User: How can an antibody grip a surface that mixes exposed aromatic rings with acidic loops and helices? The target is a tail assembly chaperone from an unclassified Weaselvirus, possibly just one domain of it.

Target sequence: MKNIALMKQIRERITNDPNSLDMDIWSNDCGTVACIAGHAGIIEKEVVYWSSAYTMTPITDESWTELGARLLGVDEETADFWFHETDNQGALEILDAFIAGEEIDILEVVRETKARQWLEFSDALDEDFDA

Starting antibody Fv: VH: EVQLVQSGGGLVQPGRSLRLSCTASGFTFHGWGMSWVRQAPGKGLEWVGFIDEKSFGYTTEYAASVKGRFTISRDDSKSIAYLQMNSLKTEDTAVYYCTRGSDRFSYWGQGTLVTVSS VL: DVVMTQSPLSLPVTPGEPASISCRSSQSLLASGGVYFLDWYLQKPGQSPQLLIYLNSIRFSGVPDRFSGSGSGTDFTLKISRVEAEDVGVYYCMQTYTVGSYTFGPGTKVDIK

Advisor: It has to cover the rings while giving polar groups partners to replace the water they lose. All structures and outcomes here are model predictions, untested by experiment. Numbering is sequential along each chain. Binder residues are marked heavy-chain or light-chain, and unmarked residues are the target's. Each variant is compared with the current lead, initially the starting antibody.

User: Do heavy-chain Asp103Asn and light-chain Ser32Val make a better or a worse binder?

Advisor: Neither; predicted binding stays comparable, and the lead is unchanged. In CDR-H3, the asparagine lies against Trp50 and hydrogen-bonds to Thr57 just as the aspartate does, so the charge seems dispensable. In CDR-L1, the valine still touches Tyr49 but lacks the serine's hydroxyl for bonding to its backbone.

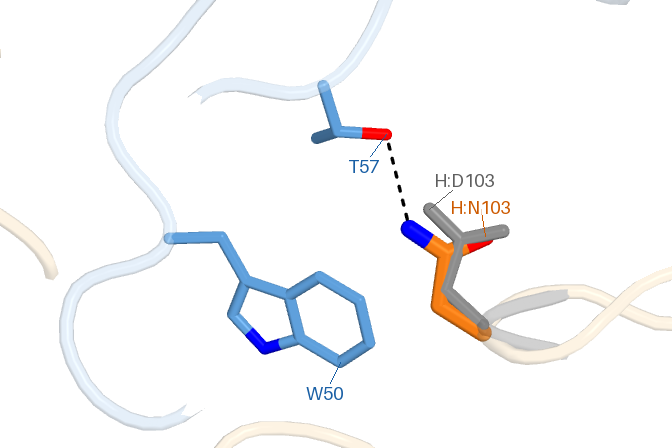
Heavy-chain Asp103Asn beside Trp50 and Thr57, with the old side chain gray, the new one orange and target residues blue. The close-ups each come from a single predicted structure, whose polar contacts are dashed; the text follows the consensus of the predictions, so the two can differ.

User: With heavy-chain Trp32Lys, light-chain Phe37Val and light-chain Tyr97Gln, would binding suffer?

Advisor: Yes, it is predicted to, so none is kept. The lysine trades tryptophan's broad contact along Asp61, Glu62 and Ser63 for a salt bridge and backbone hydrogen bond at Asp61, still touching Ser63. The valine reaches Trp50 but misses phenylalanine's other neighbors, Tyr49 and Thr57. The glutamine shifts a backbone hydrogen bond from Ser52 to Ser51. Lost aromatic surface may be the cost, though the replacements cannot be judged separately.

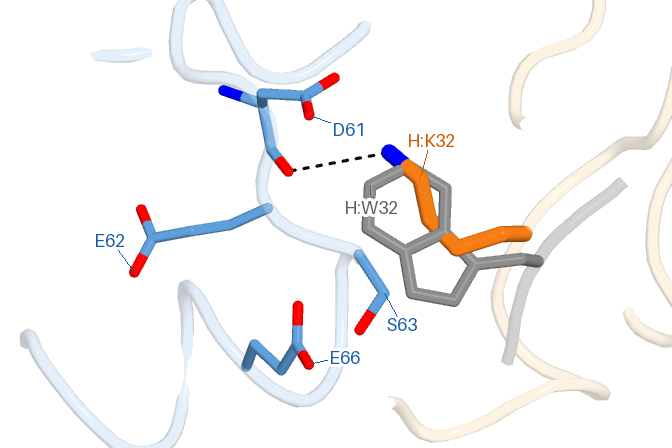
Heavy-chain Trp32Lys with Asp61, Glu62, Ser63 and Glu66.

User: Are heavy-chain Ser55Arg and Ser102Lys likely to hurt the interaction?

Advisor: No, they should help according to the prediction, and this variant becomes the current lead. In CDR-H2, the serine contacts only Trp26, whereas arginine lies along Asp24, Ile25 and Trp26 and hydrogen-bonds to the backbones of Ile25 and Phe83. In CDR-H3, lysine rests on Trp50, which serine only grazes. Long, positive side chains plausibly suit an acidic surface with exposed rings, but the credit belongs to the pair.

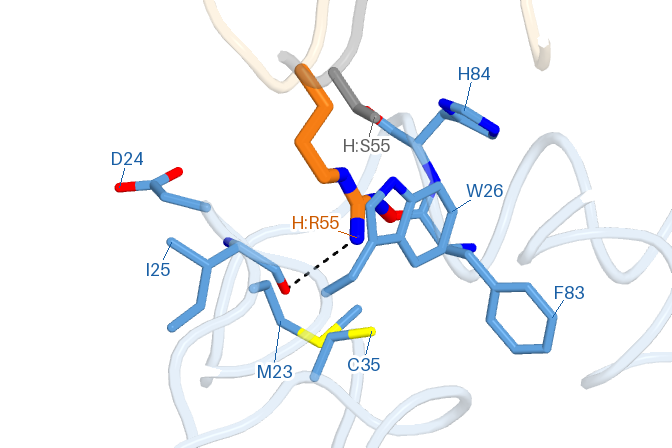
Heavy-chain Ser55Arg with Asp24, Ile25, Trp26, Phe83 and nearby target residues.

User: Is binding impaired by light-chain Phe37Met?

Advisor: Yes, it is impaired in the model, and the phenylalanine stays. Methionine keeps the Trp50 contact but loses Thr57, and heavy-chain Asp103 also loses its hydrogen bond to Thr57. Together with the valine result, this suggests that a flat, rigid ring fits here better than an aliphatic side chain.

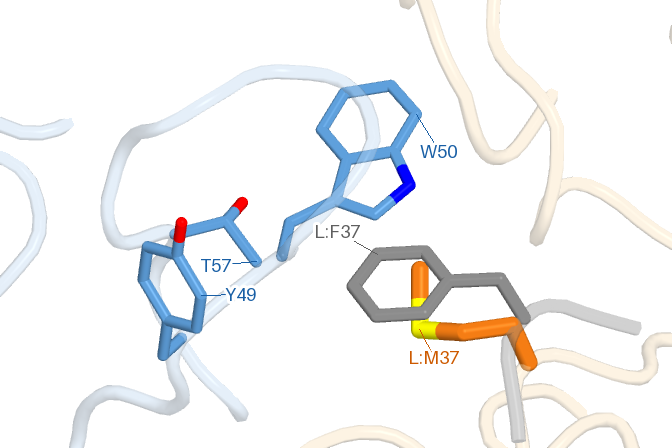
Light-chain Phe37Met beside Tyr49, Trp50 and Thr57.

User: Does heavy-chain Ser106Gly make the binder better or worse?

Advisor: Neither; the computed result is comparable, so the lead stands. This CDR-H3 serine only brushes Asp61, and glycine makes no lasting contact, so there is probably little to lose. The hydrogen bond from heavy-chain Asp103 to Thr57 disappears here too, so its loss alone is unlikely to explain the methionine result.

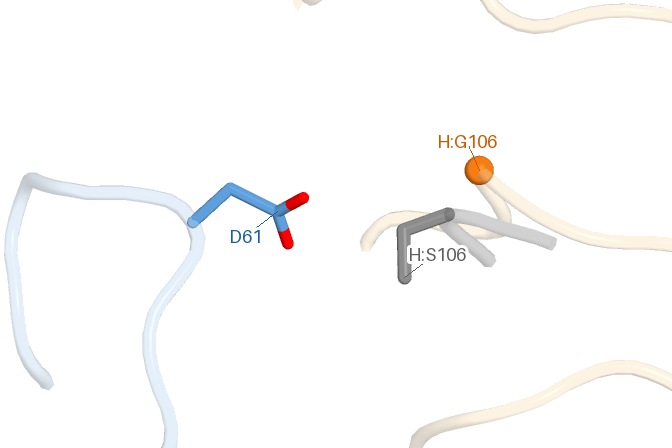
Heavy-chain Ser106Gly near Asp61.

User: If heavy-chain Arg100Lys, heavy-chain Arg104Phe and light-chain Ser32Leu were made, would binding suffer?

Advisor: Yes, predicted binding suffers severely, and all are discarded. In the lead, heavy-chain Arg100 forms a salt bridge with Asp61, heavy-chain Arg104 hydrogen-bonds to the backbones of Pro58 and Thr60, and light-chain Ser32 touches Tyr49. The variant has no reliably placed complex, so its contacts are unknown. Lysine is shorter than arginine and phenylalanine cannot donate those hydrogen bonds, but no single cause can be established.

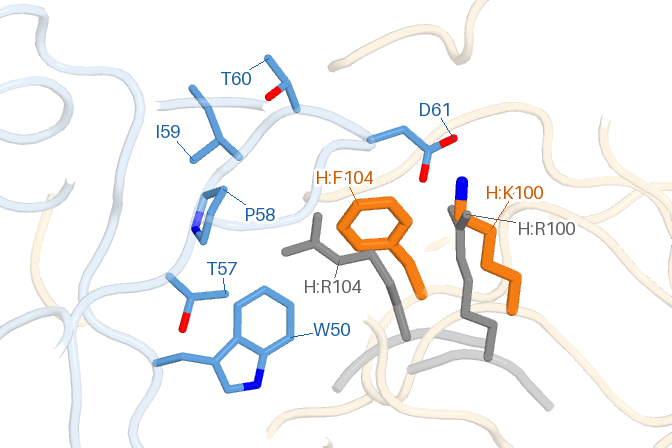
Heavy-chain Arg104Phe and Arg100Lys with Trp50 and the stretch from Thr57 to Asp61.

User: Is heavy-chain Glu53Trp likely to hurt the interaction?

Advisor: Yes, the model expects it to, and the glutamate stays. This CDR-H2 residue both touches Trp26 and hydrogen-bonds to it, while tryptophan keeps only the touch. The spot may prefer a polar acceptor to a bulky hydrophobic group.

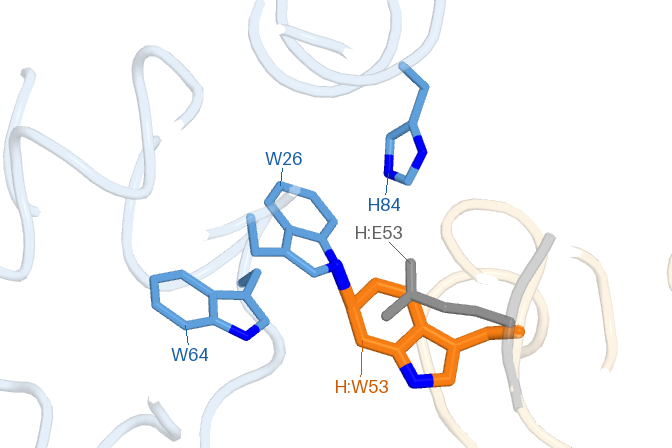
Heavy-chain Glu53Trp near Trp26, Trp64 and His84.

User: Is binding impaired by heavy-chain Asp103Ser, light-chain Val35Tyr and light-chain Tyr102Ile?

Advisor: Not at all; predicted binding is enhanced, and all three enter the current lead. The serine stays against Trp50 without the aspartate's bond to Thr57. In CDR-L1, tyrosine extends valine's contact with Val48 to reach Ile59 as well. The isoleucine in CDR-L3 has no stable contact, replacing a ring that hardly meets Trp50. Wider hydrophobic coverage and less negative charge are plausible reasons, though neither is isolated.

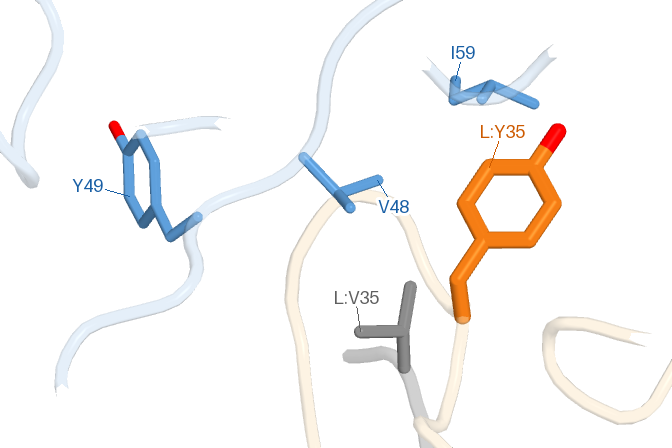
Light-chain Val35Tyr with Val48, Tyr49 and Ile59.

User: Is the binder better or worse with light-chain Val99Ala?

Advisor: Neither; it is predicted to be comparable, and the valine is retained. Alanine still touches Trp50 and Ala53 and keeps the hydrogen bond to Ser52. That bond uses the binder's backbone, which may be why a smaller side chain serves equally well.

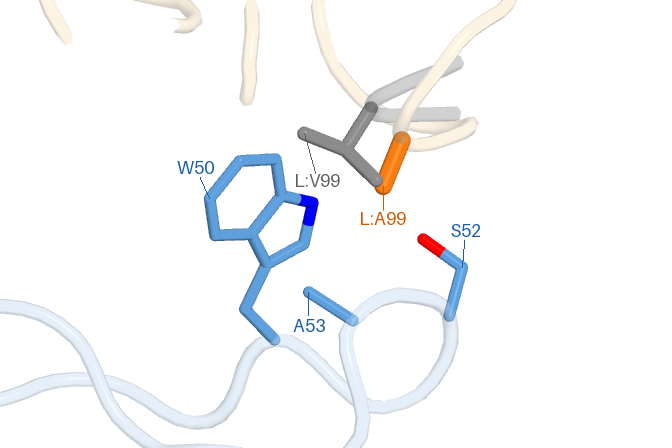
Light-chain Val99Ala beside Trp50, Ser52 and Ala53.

User: Would binding suffer with heavy-chain Arg55Ser and light-chain Ala31Gly?

Advisor: Yes, modelled binding suffers, so the lead stays. The serine touches and hydrogen-bonds to Trp26, but gives up arginine's bonds to the backbones of Met23 and Phe83. The glycine removes a methyl group that rests on Val48. Both shorten the binder's reach, and either could be responsible.

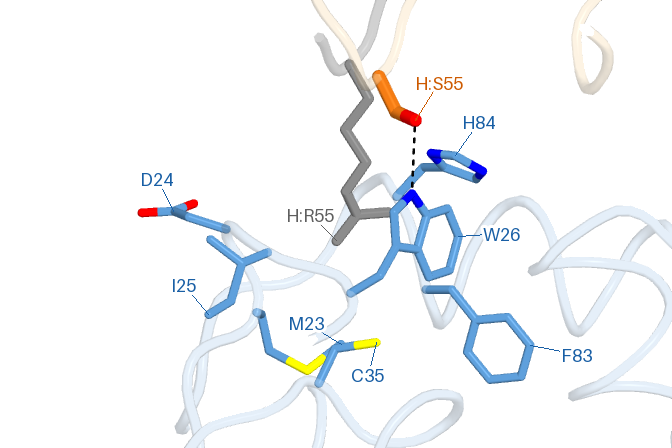
Heavy-chain Arg55Ser with Met23, Trp26, Phe83 and nearby target residues.

User: Is light-chain Ala31Met likely to hurt the interaction?

Advisor: No, the predicted interaction stays about the same, and the alanine remains. Methionine reaches Trp50 and Ser51 instead of Val48, while light-chain Ser32 and light-chain Phe37 stop resting on Tyr49. The extra length seems simply to exchange contacts.

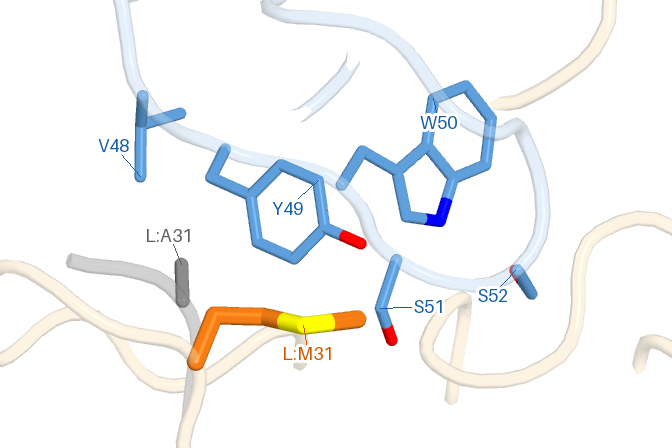
Light-chain Ala31Met along the stretch from Val48 to Ser52.

User: Is binding impaired by heavy-chain Gly31Pro?

Advisor: No, it is preserved in the prediction, with no change of lead. This CDR-H1 glycine scarcely reaches Ser63. Proline sits against Ser63 and Thr65, and heavy-chain His30 gains contact with His84. The loop apparently tolerates a rigid residue, but the added contacts bring no clear benefit.

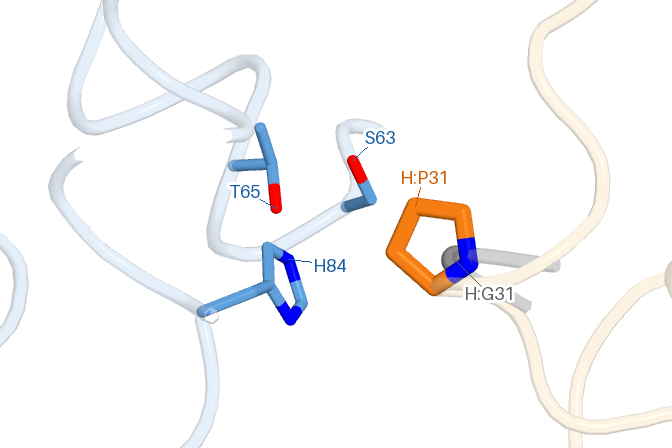
Heavy-chain Gly31Pro near Ser63, Thr65 and His84.

User: Does heavy-chain Arg100Tyr give a better or a worse binder?

Advisor: A much worse one by prediction, so the arginine stays. Its salt bridge with Asp61 vanishes, and tyrosine finds no lasting contact. This replacement stands alone, so the position clearly matters in the model. Since the lysine-containing variant also fares badly, arginine's shape may count alongside its charge.

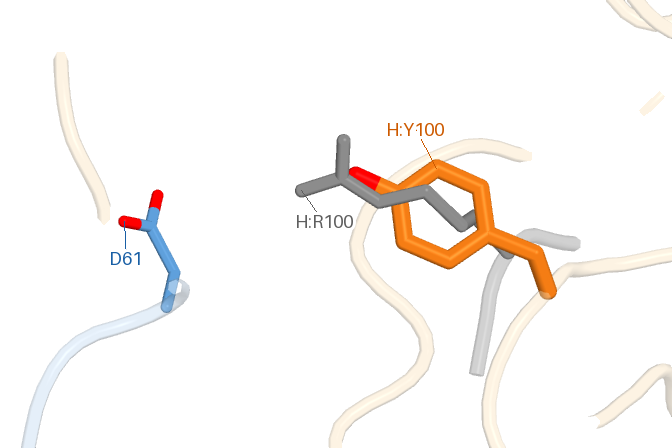
Heavy-chain Arg100Tyr near Asp61.

User: With heavy-chain Arg55Leu, heavy-chain Phe56Leu and light-chain Tyr97Leu, would binding suffer?

Advisor: No, it is expected to hold steady, and the lead is unchanged. Heavy-chain Leu55 replaces arginine's backbone bonds with packing against Ile25, Trp26 and His84. Heavy-chain Leu56 touches Trp26 as phenylalanine does, and light-chain Leu97 keeps the backbone bond to Ser52 while adding one to Trp50. Heavy-chain position 55 may therefore need more bulk than serine offers without needing a charge, though the other replacements could be compensating.

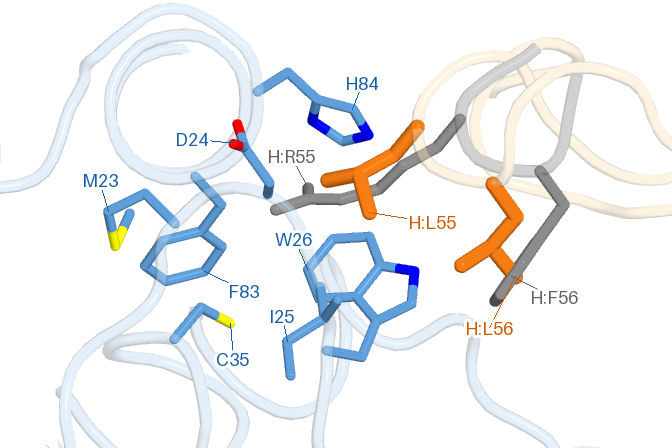
Heavy-chain Arg55Leu and Phe56Leu with Ile25, Trp26, His84 and nearby target residues.

User: Are heavy-chain Glu53Ile and light-chain Ile102Tyr likely to hurt the interaction?

Advisor: Yes, they are predicted to hurt it, and neither is kept. In this lead the glutamate only skims Trp26 and His84, and its replacement skims just His84. Neither residue at light-chain position 102 has a stable target contact. The contacts do not explain the drop, though it echoes the earlier hydrophobic replacement of heavy-chain Glu53.

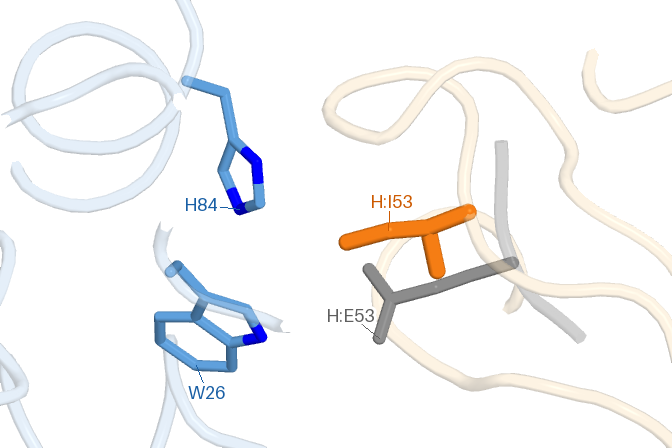
Heavy-chain Glu53Ile near Trp26 and His84.

User: Is binding impaired by heavy-chain Gly31Trp?

Advisor: Not at all; computed binding is enhanced, and this variant becomes the current lead. Where glycine only grazes Ser63, tryptophan spreads across Thr65, Glu66, Glu76 and Asp80 and hydrogen-bonds to Asp80. Its indole offers both a broad face and an NH donor, which probably suits these acidic helices in a way that the smaller proline cannot.

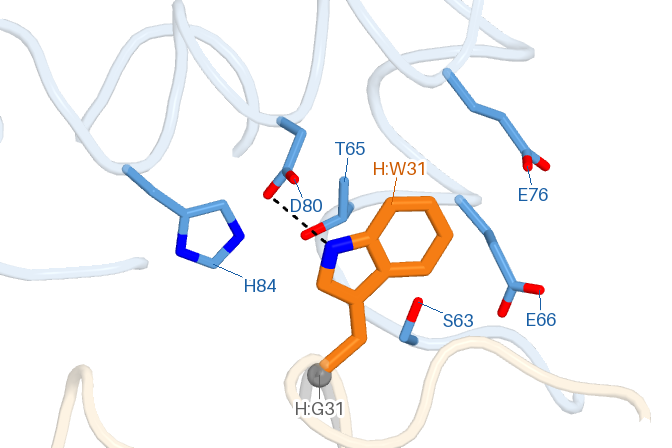
Heavy-chain Gly31Trp with Thr65, Glu66, Glu76, Asp80 and nearby target residues.

User: Does heavy-chain Ser106Asn make the binder better or worse?

Advisor: Neither; the prediction is comparable, so the serine stays. Asparagine turns a faint touch on Asp61 into close contact and a hydrogen bond, but heavy-chain Arg100 loses its salt bridge there. One partner seems to substitute for the other. That bridge alone may therefore not explain why the arginine matters so much.

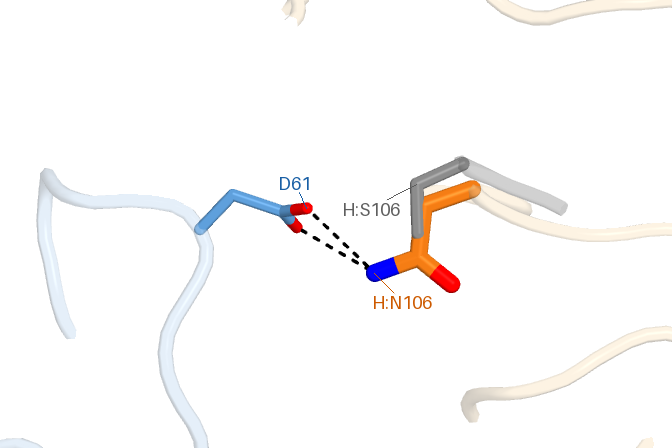
Heavy-chain Ser106Asn beside Asp61.

User: Which design is best overall?

Advisor: It is the lead carrying heavy-chain Gly31Trp, Ser55Arg, Ser102Lys and Asp103Ser, plus light-chain Val35Tyr and Tyr102Ile. It is predicted to bind far better than the starting antibody, with a confidently modelled interface.

Final sequence: VH: EVQLVQSGGGLVQPGRSLRLSCTASGFTFHWWGMSWVRQAPGKGLEWVGFIDEKRFGYTTEYAASVKGRFTISRDDSKSIAYLQMNSLKTEDTAVYYCTRGKSRFSYWGQGTLVTVSS VL: DVVMTQSPLSLPVTPGEPASISCRSSQSLLASGGYYFLDWYLQKPGQSPQLLIYLNSIRFSGVPDRFSGSGSGTDFTLKISRVEAEDVGVYYCMQTYTVGSITFGPGTKVDIK

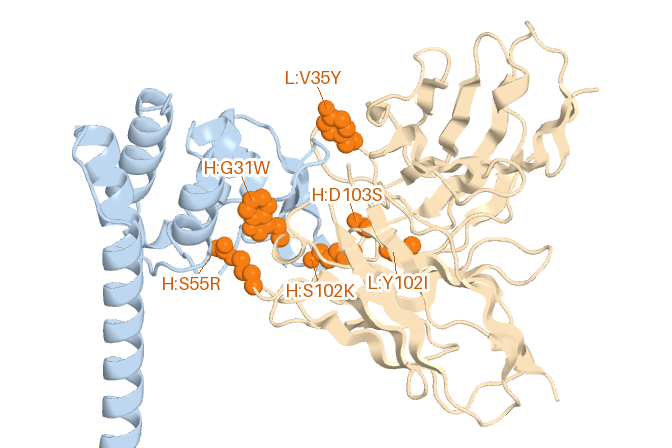
The whole final complex, with the target pale blue, the binder pale orange and side chains that differ from the start as orange spheres.

User: What does this target want from a binder?

Advisor: The predictions favor arginines along the loop leading to Asp61. Heavy-chain Arg100, which pairs with Asp61, has the strongest support. Heavy-chain Arg104 bonds to the neighboring backbone, though it is never replaced alone.

They also favor aromatic coverage, with heavy-chain Trp31 against the helices bearing Glu66 and Asp80, and light-chain Phe37 over Val48, Tyr49, Trp50 and Thr57. With support only from combined replacements, they favor heavy-chain Trp32 by Glu62 and Ser63, light-chain Tyr35 across Val48 and Ile59, heavy-chain Lys102 and Ser103 on Trp50, and a substantial side chain such as arginine at heavy-chain position 55 beside Trp26.

There is more freedom at heavy-chain position 106 and at light-chain position 99, where CDR-L3 holds Ser52 through its backbone. The predictions argue against replacing heavy-chain Arg100, removing the ring of light-chain Phe37, or putting a hydrophobic residue in place of heavy-chain Glu53.